The target is a DUF4261 domain-containing protein from a Deltaproteobacteria bacterium.

Target sequence: MKGALGFFVPAGEALRSREQIEAAMGRKAGQGPPPIDMWSNIRAIALLQEEGERWLLIDLVGMGQLGLPDQEAIFADGKEQPDAVQGLLRNACMHVLSGRPIPAGSTSDDGAGRRWTASFATGVVAPKRDVVRWLPEQGPRPSEALLQKLTPR

Starting minibinder: VIVGNPMANPERPLIFYKGFHRALERKLRKMPPGADEEKRRMILAQMASNREAIRELRRELAQ

Predicted structure:
Amino acid sequence: MKGALGFFVPAGEALRSREQIEAAMGRKAGQGPPPIDMWSNIRAIALLQEEGERWLLIDLVGMGQLGLPDQEAIFADGKEQPDAVQGLLRNACMHVLSGRPIPAGSTSDDGAGRRWTASFATGVVAPKRDVVRWLPEQGPRPSEALLQKLTPR
Amino acid sequence: VIVGNPMANPERPLIFYKGFHRALERKLRKMPPGADEEKRRMILAQMASNREAIRELRRELAQ
Repeated sequence: MKGALGFFVPAGEALRSREQIEAAMGRKAGQGPPPIDMWSNIRAIALLQEEGERWLLIDLVGMGQLGLPDQEAIFADGKEQPDAVQGLLRNACMHVLSGRPIPAGSTSDDGAGRRWTASFATGVVAPKRDVVRWLPEQGPRPSEALLQKLTPR
Repeated sequence: VIVGNPMANPERPLIFYKGFHRALERKLRKMPPGADEEKRRMILAQMASNREAIRELRRELAQ
């Protein structure tokens, strides 16, 4: 039985059989969506505006339940494709789940033509946690002062 | 390191599910008895699903 779309329905209800096969849209195990949504949430948060840029956060929260780092991306509004950023974070999460660390300086292409670089950090915005932080290889990056203001004590 | 889509080639999904299964085992081992029973049930259910996925993937790769 495939996973639900964040909603579990009792056995026997017909409407789950087609929709829950979102999990079965690849009937083979390697073609369905990865099962990480039960263990993590994606958040999208507008951060403070600084130096002519509105800064945005997309992060993935919850991997600490399994003793693993969360993932976060910080970027200027209008410079990146948020759906591509979400995919990047899910790929990074699955990379770590497969037993492979993400060292600082690692890179990832997001499928929208953007390359991102990883570092280790304390995540901006609560909860206080260790994260892999992804910043764009090209284009504006948040200042260290902004990052420090946003980082929980 | 280059981080990509872990589902991009035939052996990557198997590596993913094995690693995920080990992470769940570690978490289960560290959980105090009698605490967080709902989370324990979720972990056990995910481990069962992972075993089935691993079995299917091995079958396909042996083909």

Every structure here, and every verdict on whether a substitution strengthens, weakens or maintains binding, comes from computation rather than measurement.

## Round 1: I43V

I43V is predicted to be very harmful. In the starting design, I43 on the binder's second helix rests against the target's W39; with valine, the binder cannot be placed reliably. Losing one methyl group may loosen that packing, but hardly explains so large an effect. The starting design remains the working design.

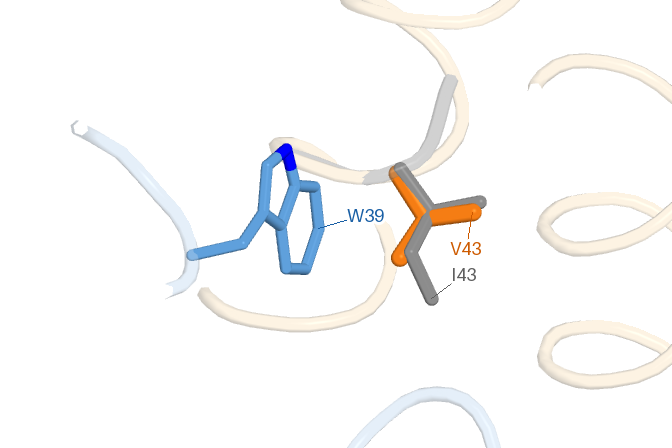
I43V beside target W39, with the variant overlaid on the earlier pose, the old side chain gray, the new one orange and target residues blue. In every panel, a dashed line is a polar contact in that particular model; some don't hold up in repeat predictions, and the text doesn't count them.

## Round 2: P13Q

P13Q gives a better predicted binder and is carried forward. P13, in the first helix, makes no lasting contact with the target, and glutamine only grazes target G30. A backbone hydrogen bond between binder F20 and target L97 is lost. These contacts don't explain the gain; perhaps the helix benefits from having the proline removed.

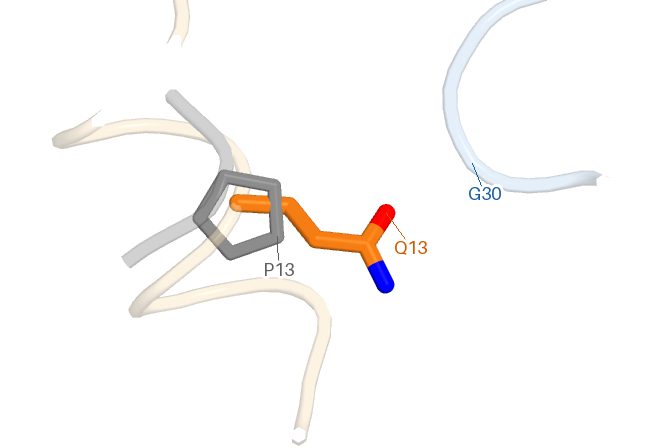
P13Q near target G30.

## Round 3: L24A and Q46W

Together, L24A and Q46W are expected to reduce affinity sharply, and neither is kept. Binder L24 and Q46 reach target W39 from different helices, with Q46 also touching P35. The variant has no dependable binding arrangement. Alanine may leave a gap, or tryptophan may crowd the site, but the two effects cannot be separated.

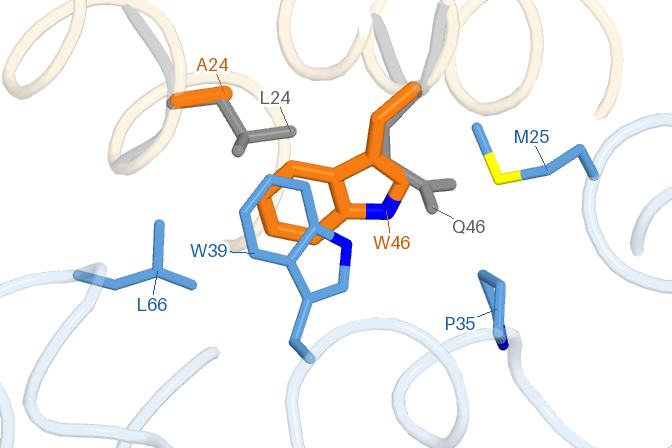
Q46W and L24A overlaid on the earlier pose, with target M25, P35, W39 and L66.

## Round 4: F20Q and M42L

The predicted effect of F20Q with M42L is strongly negative, so the working design stands. Binder F20 fills a nonpolar patch formed by target P35, W39, L66 and L97, while binder M42 leans on W39. The model no longer settles on a convincing complex. Putting an amide in that greasy patch is the likelier cause, although branched leucine may also fit less well than flexible methionine.

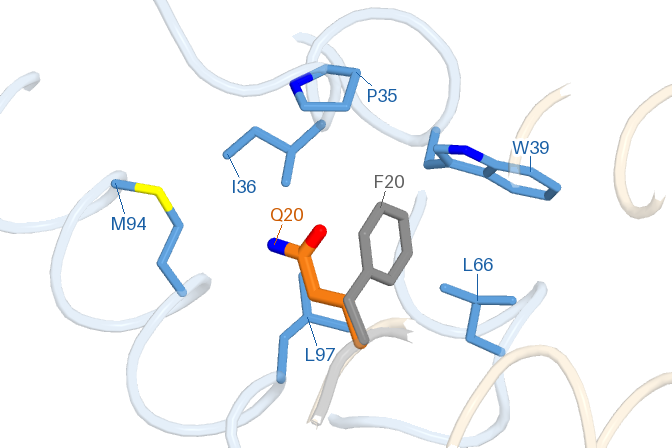
F20Q overlaid on the earlier pose, among target P35, I36, W39, L66, M94 and L97.

## Round 5: I2E

I2E is predicted to be helpful, and this variant becomes the working design. In the binder's N-terminal loop, I2 only brushes target H95, T107 and S108. Glutamate lands close to the like-charged target D109, which should be unfavorable, but the binder repositions and its F20 regains the backbone hydrogen bond to target L97. The gain may reflect that reseating, or attraction to the nearby target R115.

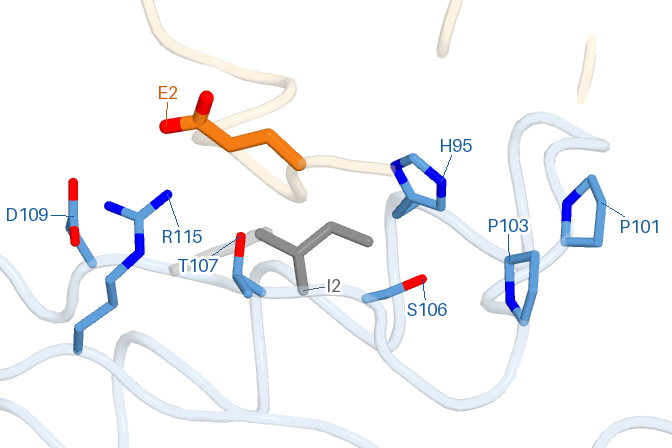
I2E with target neighbors including H95, T107, D109 and R115.

## Round 6: G19N and Q46V

With G19N and Q46V, the design is a much poorer predicted binder and is set aside. In the first helix, N19 lies against target S98, which glycine hardly reached. V46 contacts target M38 and W39, but gives up glutamine's contact with M25 and its hydrogen bond to W39. The binder moves, separating its V3 from target A92 and its F16 from P35, and breaking F20's backbone bond to L97. The new contacts apparently fail to make up for these losses.

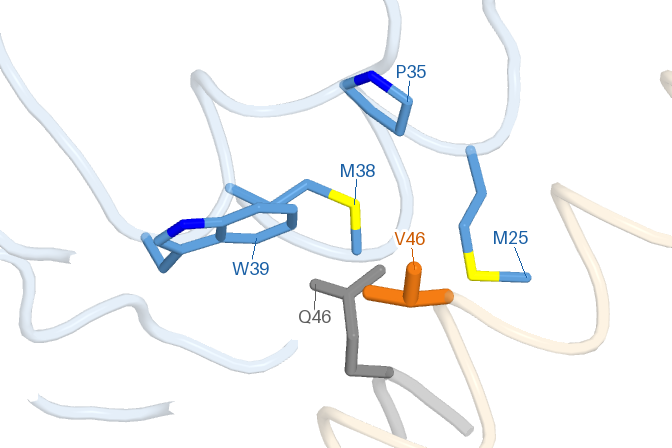
Q46V with target M25, P35, M38 and W39.

## Round 7: N5D, Y17A and K27L

Combining N5D, Y17A and K27L is expected to lower affinity greatly, and all three are dropped. In the loop, D5 retains little of asparagine's contact with target N91. In the first helix, A17 loses tyrosine's hold on target P35, while L27 still meets L66 but cannot hydrogen-bond to the Q65 backbone as lysine did. The binder also sits differently, and its M42 leaves target W39. No single substitution can be blamed.

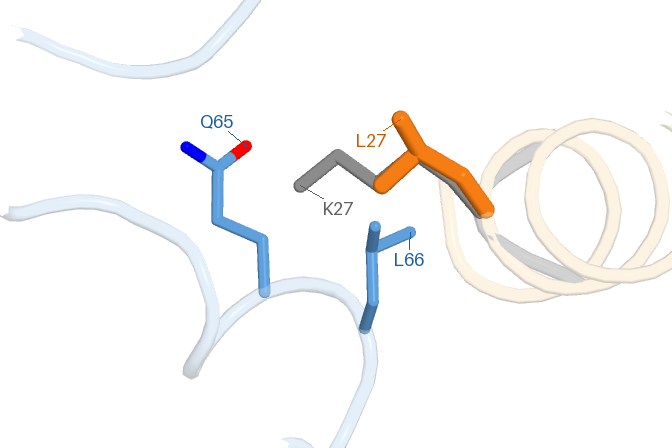
K27L near target Q65 and L66, with the old binder overlaid on the new pose.

## Round 8: I43A and S49I

For I43A with S49I, the predicted effect is positive, and both enter the working design. A43 scarcely reaches target W39, but farther along the second helix I49 nestles against target I21, where serine only skimmed M25. As the binder readjusts, its P6 gains target H95 and its K27 trades L66 for W39. The new hydrophobic contact is a plausible benefit, though neither change is tested alone. Given round 1, side-chain size at position 43 offers no simple rule.

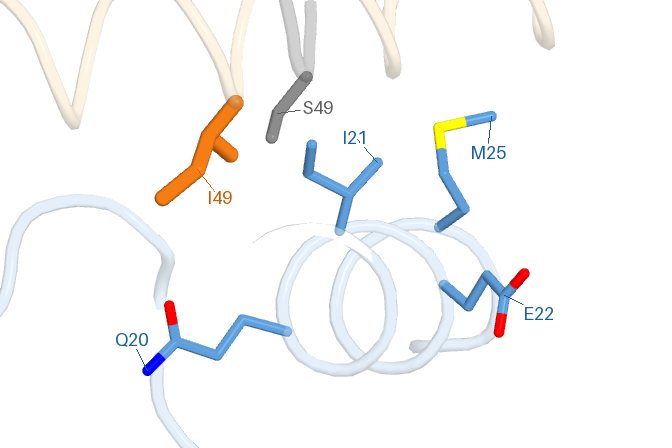
S49I with target Q20, I21, E22 and M25.

## Round 9: E37P

E37P is predicted to be harmless but brings no gain, so it is not adopted. Neither side chain engages the target. The position lies near the start of the binder's second helix, where proline is often tolerated.

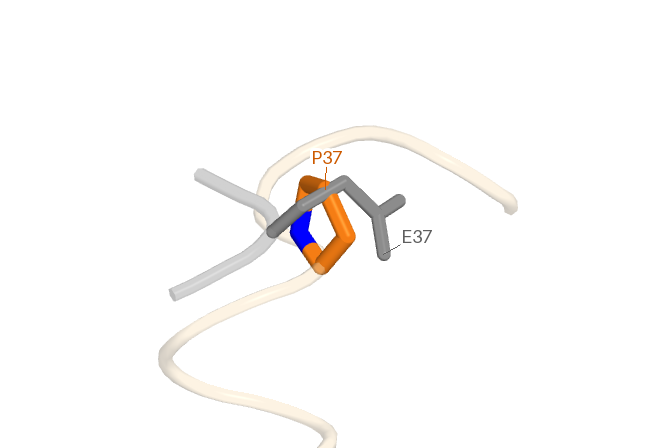
E37P, with no target residue near enough to draw.

## Round 10: L24N

L24N makes a far poorer predicted binder and is rejected. Leucine lies against target W39, whereas asparagine finds no stable partner. Binder K27 also loses W39, and binder P6 and F16 part from target H95 and I36. In this background, a nonpolar side chain at 24 seems to help seat the first helix.

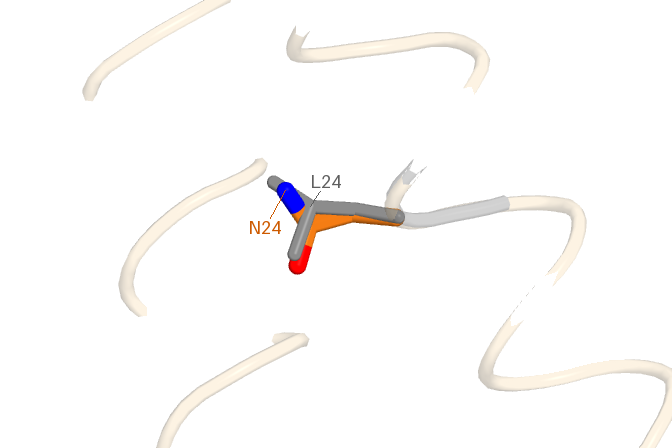
L24N, with the old binder overlaid on the new pose and no target residue near enough to draw.

## Round 11: E56Y

E56Y leaves predicted affinity about the same, and the working design keeps glutamate. From a second-helix position that previously did not engage the target, tyrosine reaches target R18, I21 and M25 and hydrogen-bonds to E22. Binder I15 and Y17 also gain contacts, while binder K39 loses a hydrogen bond to target Q65. A broader interface is not necessarily a better one.

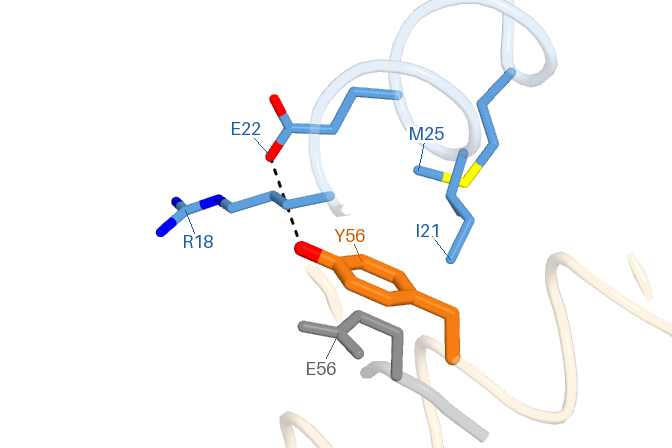
E56Y with target R18, I21, E22 and M25.

## Round 12: R29A

The predicted effect of R29A is neutral, and it is not carried forward. Neither residue at this first-helix position holds on to the target, which probably explains the tolerance. Binder K39 again loses its hydrogen bond to target Q65, at little apparent cost.

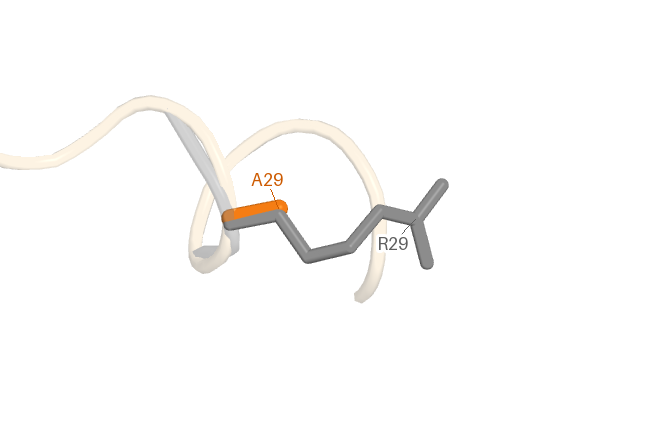
R29A, with the old binder overlaid on the new pose and no target residue within drawing range.

## Round 13: V1Q, A43I and Q46V

V1Q, A43I and Q46V together are predicted to be severely harmful and are discarded. Binder V1 sits against target P103 and pairs backbones with T107, A43 is at the edge of target W39, and Q46 both touches and hydrogen-bonds to that tryptophan. The variant yields no trustworthy placement. Q46V also featured in round 6, making it a suspect, though the other changes may contribute.

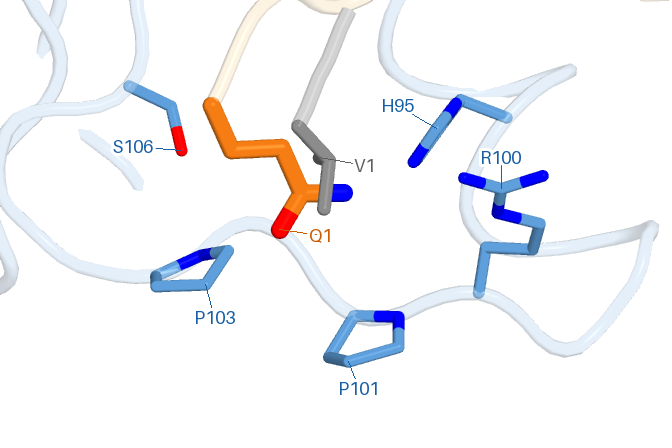
V1Q with target H95, R100, P101, P103 and S106.

## Round 14: M7K

M7K is expected to reduce affinity substantially, so methionine stays. From the binder's loop, M7 tucks against target P35 and M94. Lysine keeps neither contact, and the adjacent binder P6 loses target H95. Although the side chains are similar in length, a charged tip probably suits this nonpolar surface poorly.

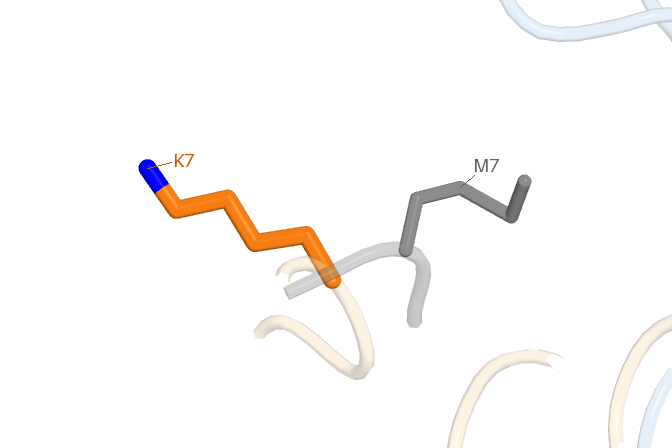
M7K, with the old binder overlaid on the new pose and no target residue close enough to show.

## Round 15: V1T

With V1T, predicted binding is essentially unchanged, and the working design retains valine. Threonine has a similar branched shape and preserves both the contact with target P103 and the backbone hydrogen bond to T107. Binder E2 loses the hydrogen bond to T107 and the salt bridge to target R115 that it makes in the working design, suggesting that these are not essential.

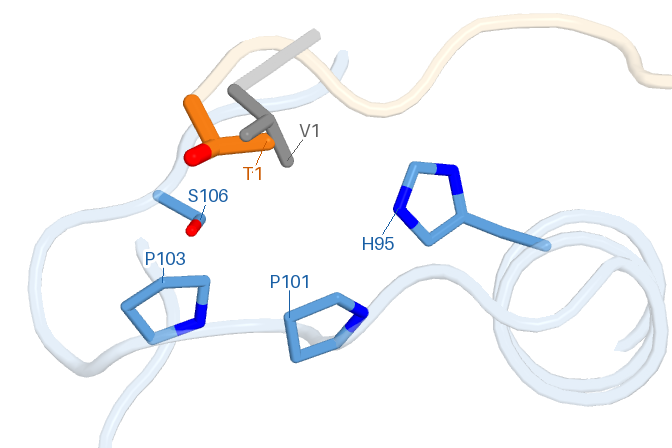
V1T with target H95, P101, P103 and S106.

## Round 16: I15E, Y17R and L24E

The trio I15E, Y17R and L24E has a large negative predicted effect and goes no further. All lie in the first helix. E15 improves on isoleucine's glancing contact with target S98 and forms a salt bridge with R100, but R17 and E24 largely surrender the packing against target P35 and W39, respectively. Binder P6, F16 and K27 lose contacts too, and binder R12 approaches the like-charged R100. The salt bridge seems poor compensation for the lost nonpolar packing.

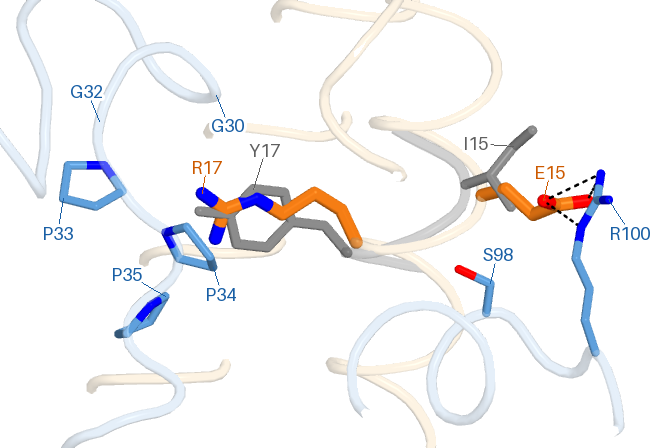
Y17R and I15E with target residues including P34, P35, S98 and R100.

## Round 17: N5Q, A43L and A48Y

N5Q, A43L and A48Y produce a markedly poorer predicted binder, leaving the working design as it is. Beforehand, binder N5 rests on target N91, A43 just reaches W39, and A48 is clear of the target. Afterward, the complex is too uncertain to interpret. Each substitution adds bulk, so crowding is possible, but the cause is unresolved.

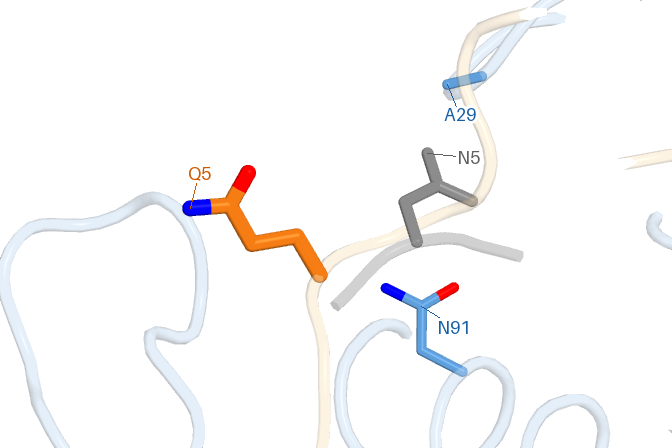
N5Q overlaid on the earlier pose, with target A29 and N91.

## Round 18: Q46M

Q46M is predicted to be highly harmful and is not retained. Methionine spreads across target F8, M25, M38 and W39, but lacks glutamine's hydrogen bond to W39. Binder L24 and K27 also come off that tryptophan, and binder F16 leaves target I36. This isolated change suggests that glutamine helps set the geometry around W39, consistent with the earlier losses involving valine or tryptophan here.

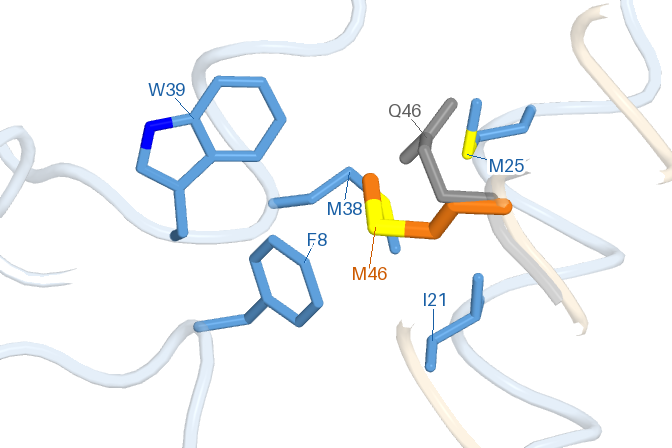
Q46M with target F8, I21, M25, M38 and W39, the old binder overlaid on the new pose.

## Round 19: L24N, K27L and E37P

L24N, K27L and E37P together are expected to enhance affinity, and all join the working design. N24 only lightly contacts target W39 and L66. L27 lies against W39, giving up lysine's hydrogen bond to the Q65 backbone, and P37 stays off the target. Binder F20 takes over target I36 from F16, and binder K39 now rests against Q65.

L24N alone was strongly unfavorable, E37P alone was neutral, and K27L appeared in an unfavorable combination. Leucine at 27 may supply the nonpolar cover for W39 that is lost at 24, but its role is not isolated.

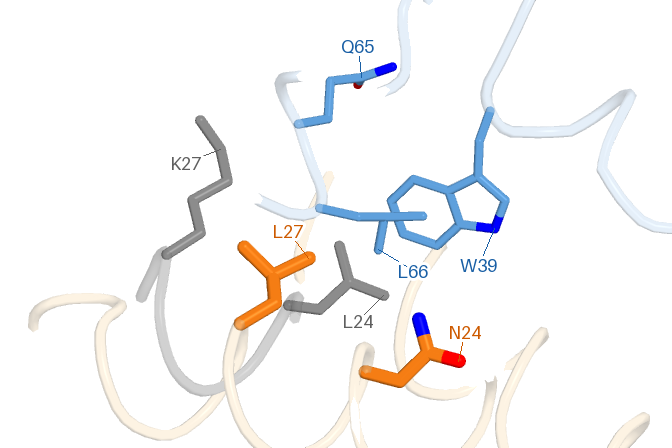
K27L and L24N with target W39, Q65 and L66.

## What the target wants

The best design overall is that of round 19, a far better predicted binder than the start, with a confidently modelled interface. It carries I2E, P13Q, L24N, K27L, E37P, I43A and S49I.

Final sequence: VEVGNPMANPERQLIFYKGFHRANERLLRKMPPGADPEKRRMALAQMAINREAIRELRRELAQ

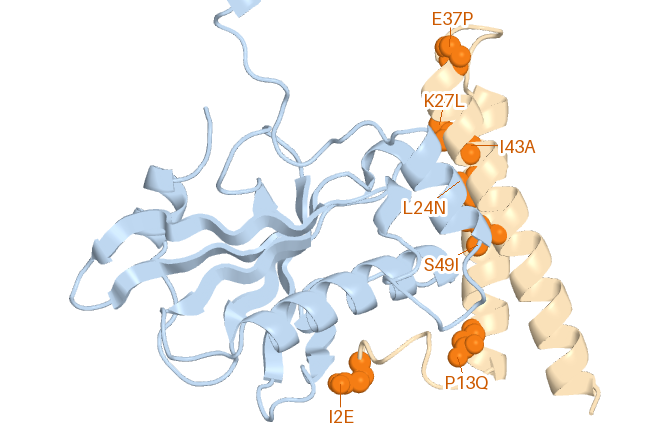
The final complex, with the target pale blue, the binder pale orange and side chains that differ from the start as orange spheres.

The predictions favor an N-terminal loop that pairs backbones with target T107 through binder V1 and V3, with V3 against target H95, I102 and W134. Position 1 accepts valine or threonine, and glutamate is preferred to isoleucine at 2. Binder N5 and P6 cover target N91, while position 7 favors nonpolar methionine over lysine against P35 and M94.

From the helices, the modelled interface relies on aromatic F16 and F20 over the hydrophobic surface around target L97, and on enclosing target W39. That tryptophan is best served by binder F20 and M42, a leucine at 24 or 27, and the hydrogen-bonding Q46. Binder I49, introduced with A43, adds nonpolar contact, finally with target A24. Glutamine is favored over proline at 13, while 29, 37 and 56 tolerate the changes tried.

The predictions argue against replacing Q46, adding charge at the nonpolar contacts, or making position 24 polar without compensation nearby. Even a small change at 43 can be costly, and extra contacts at the rim seem to matter less than preserving the fit around W39.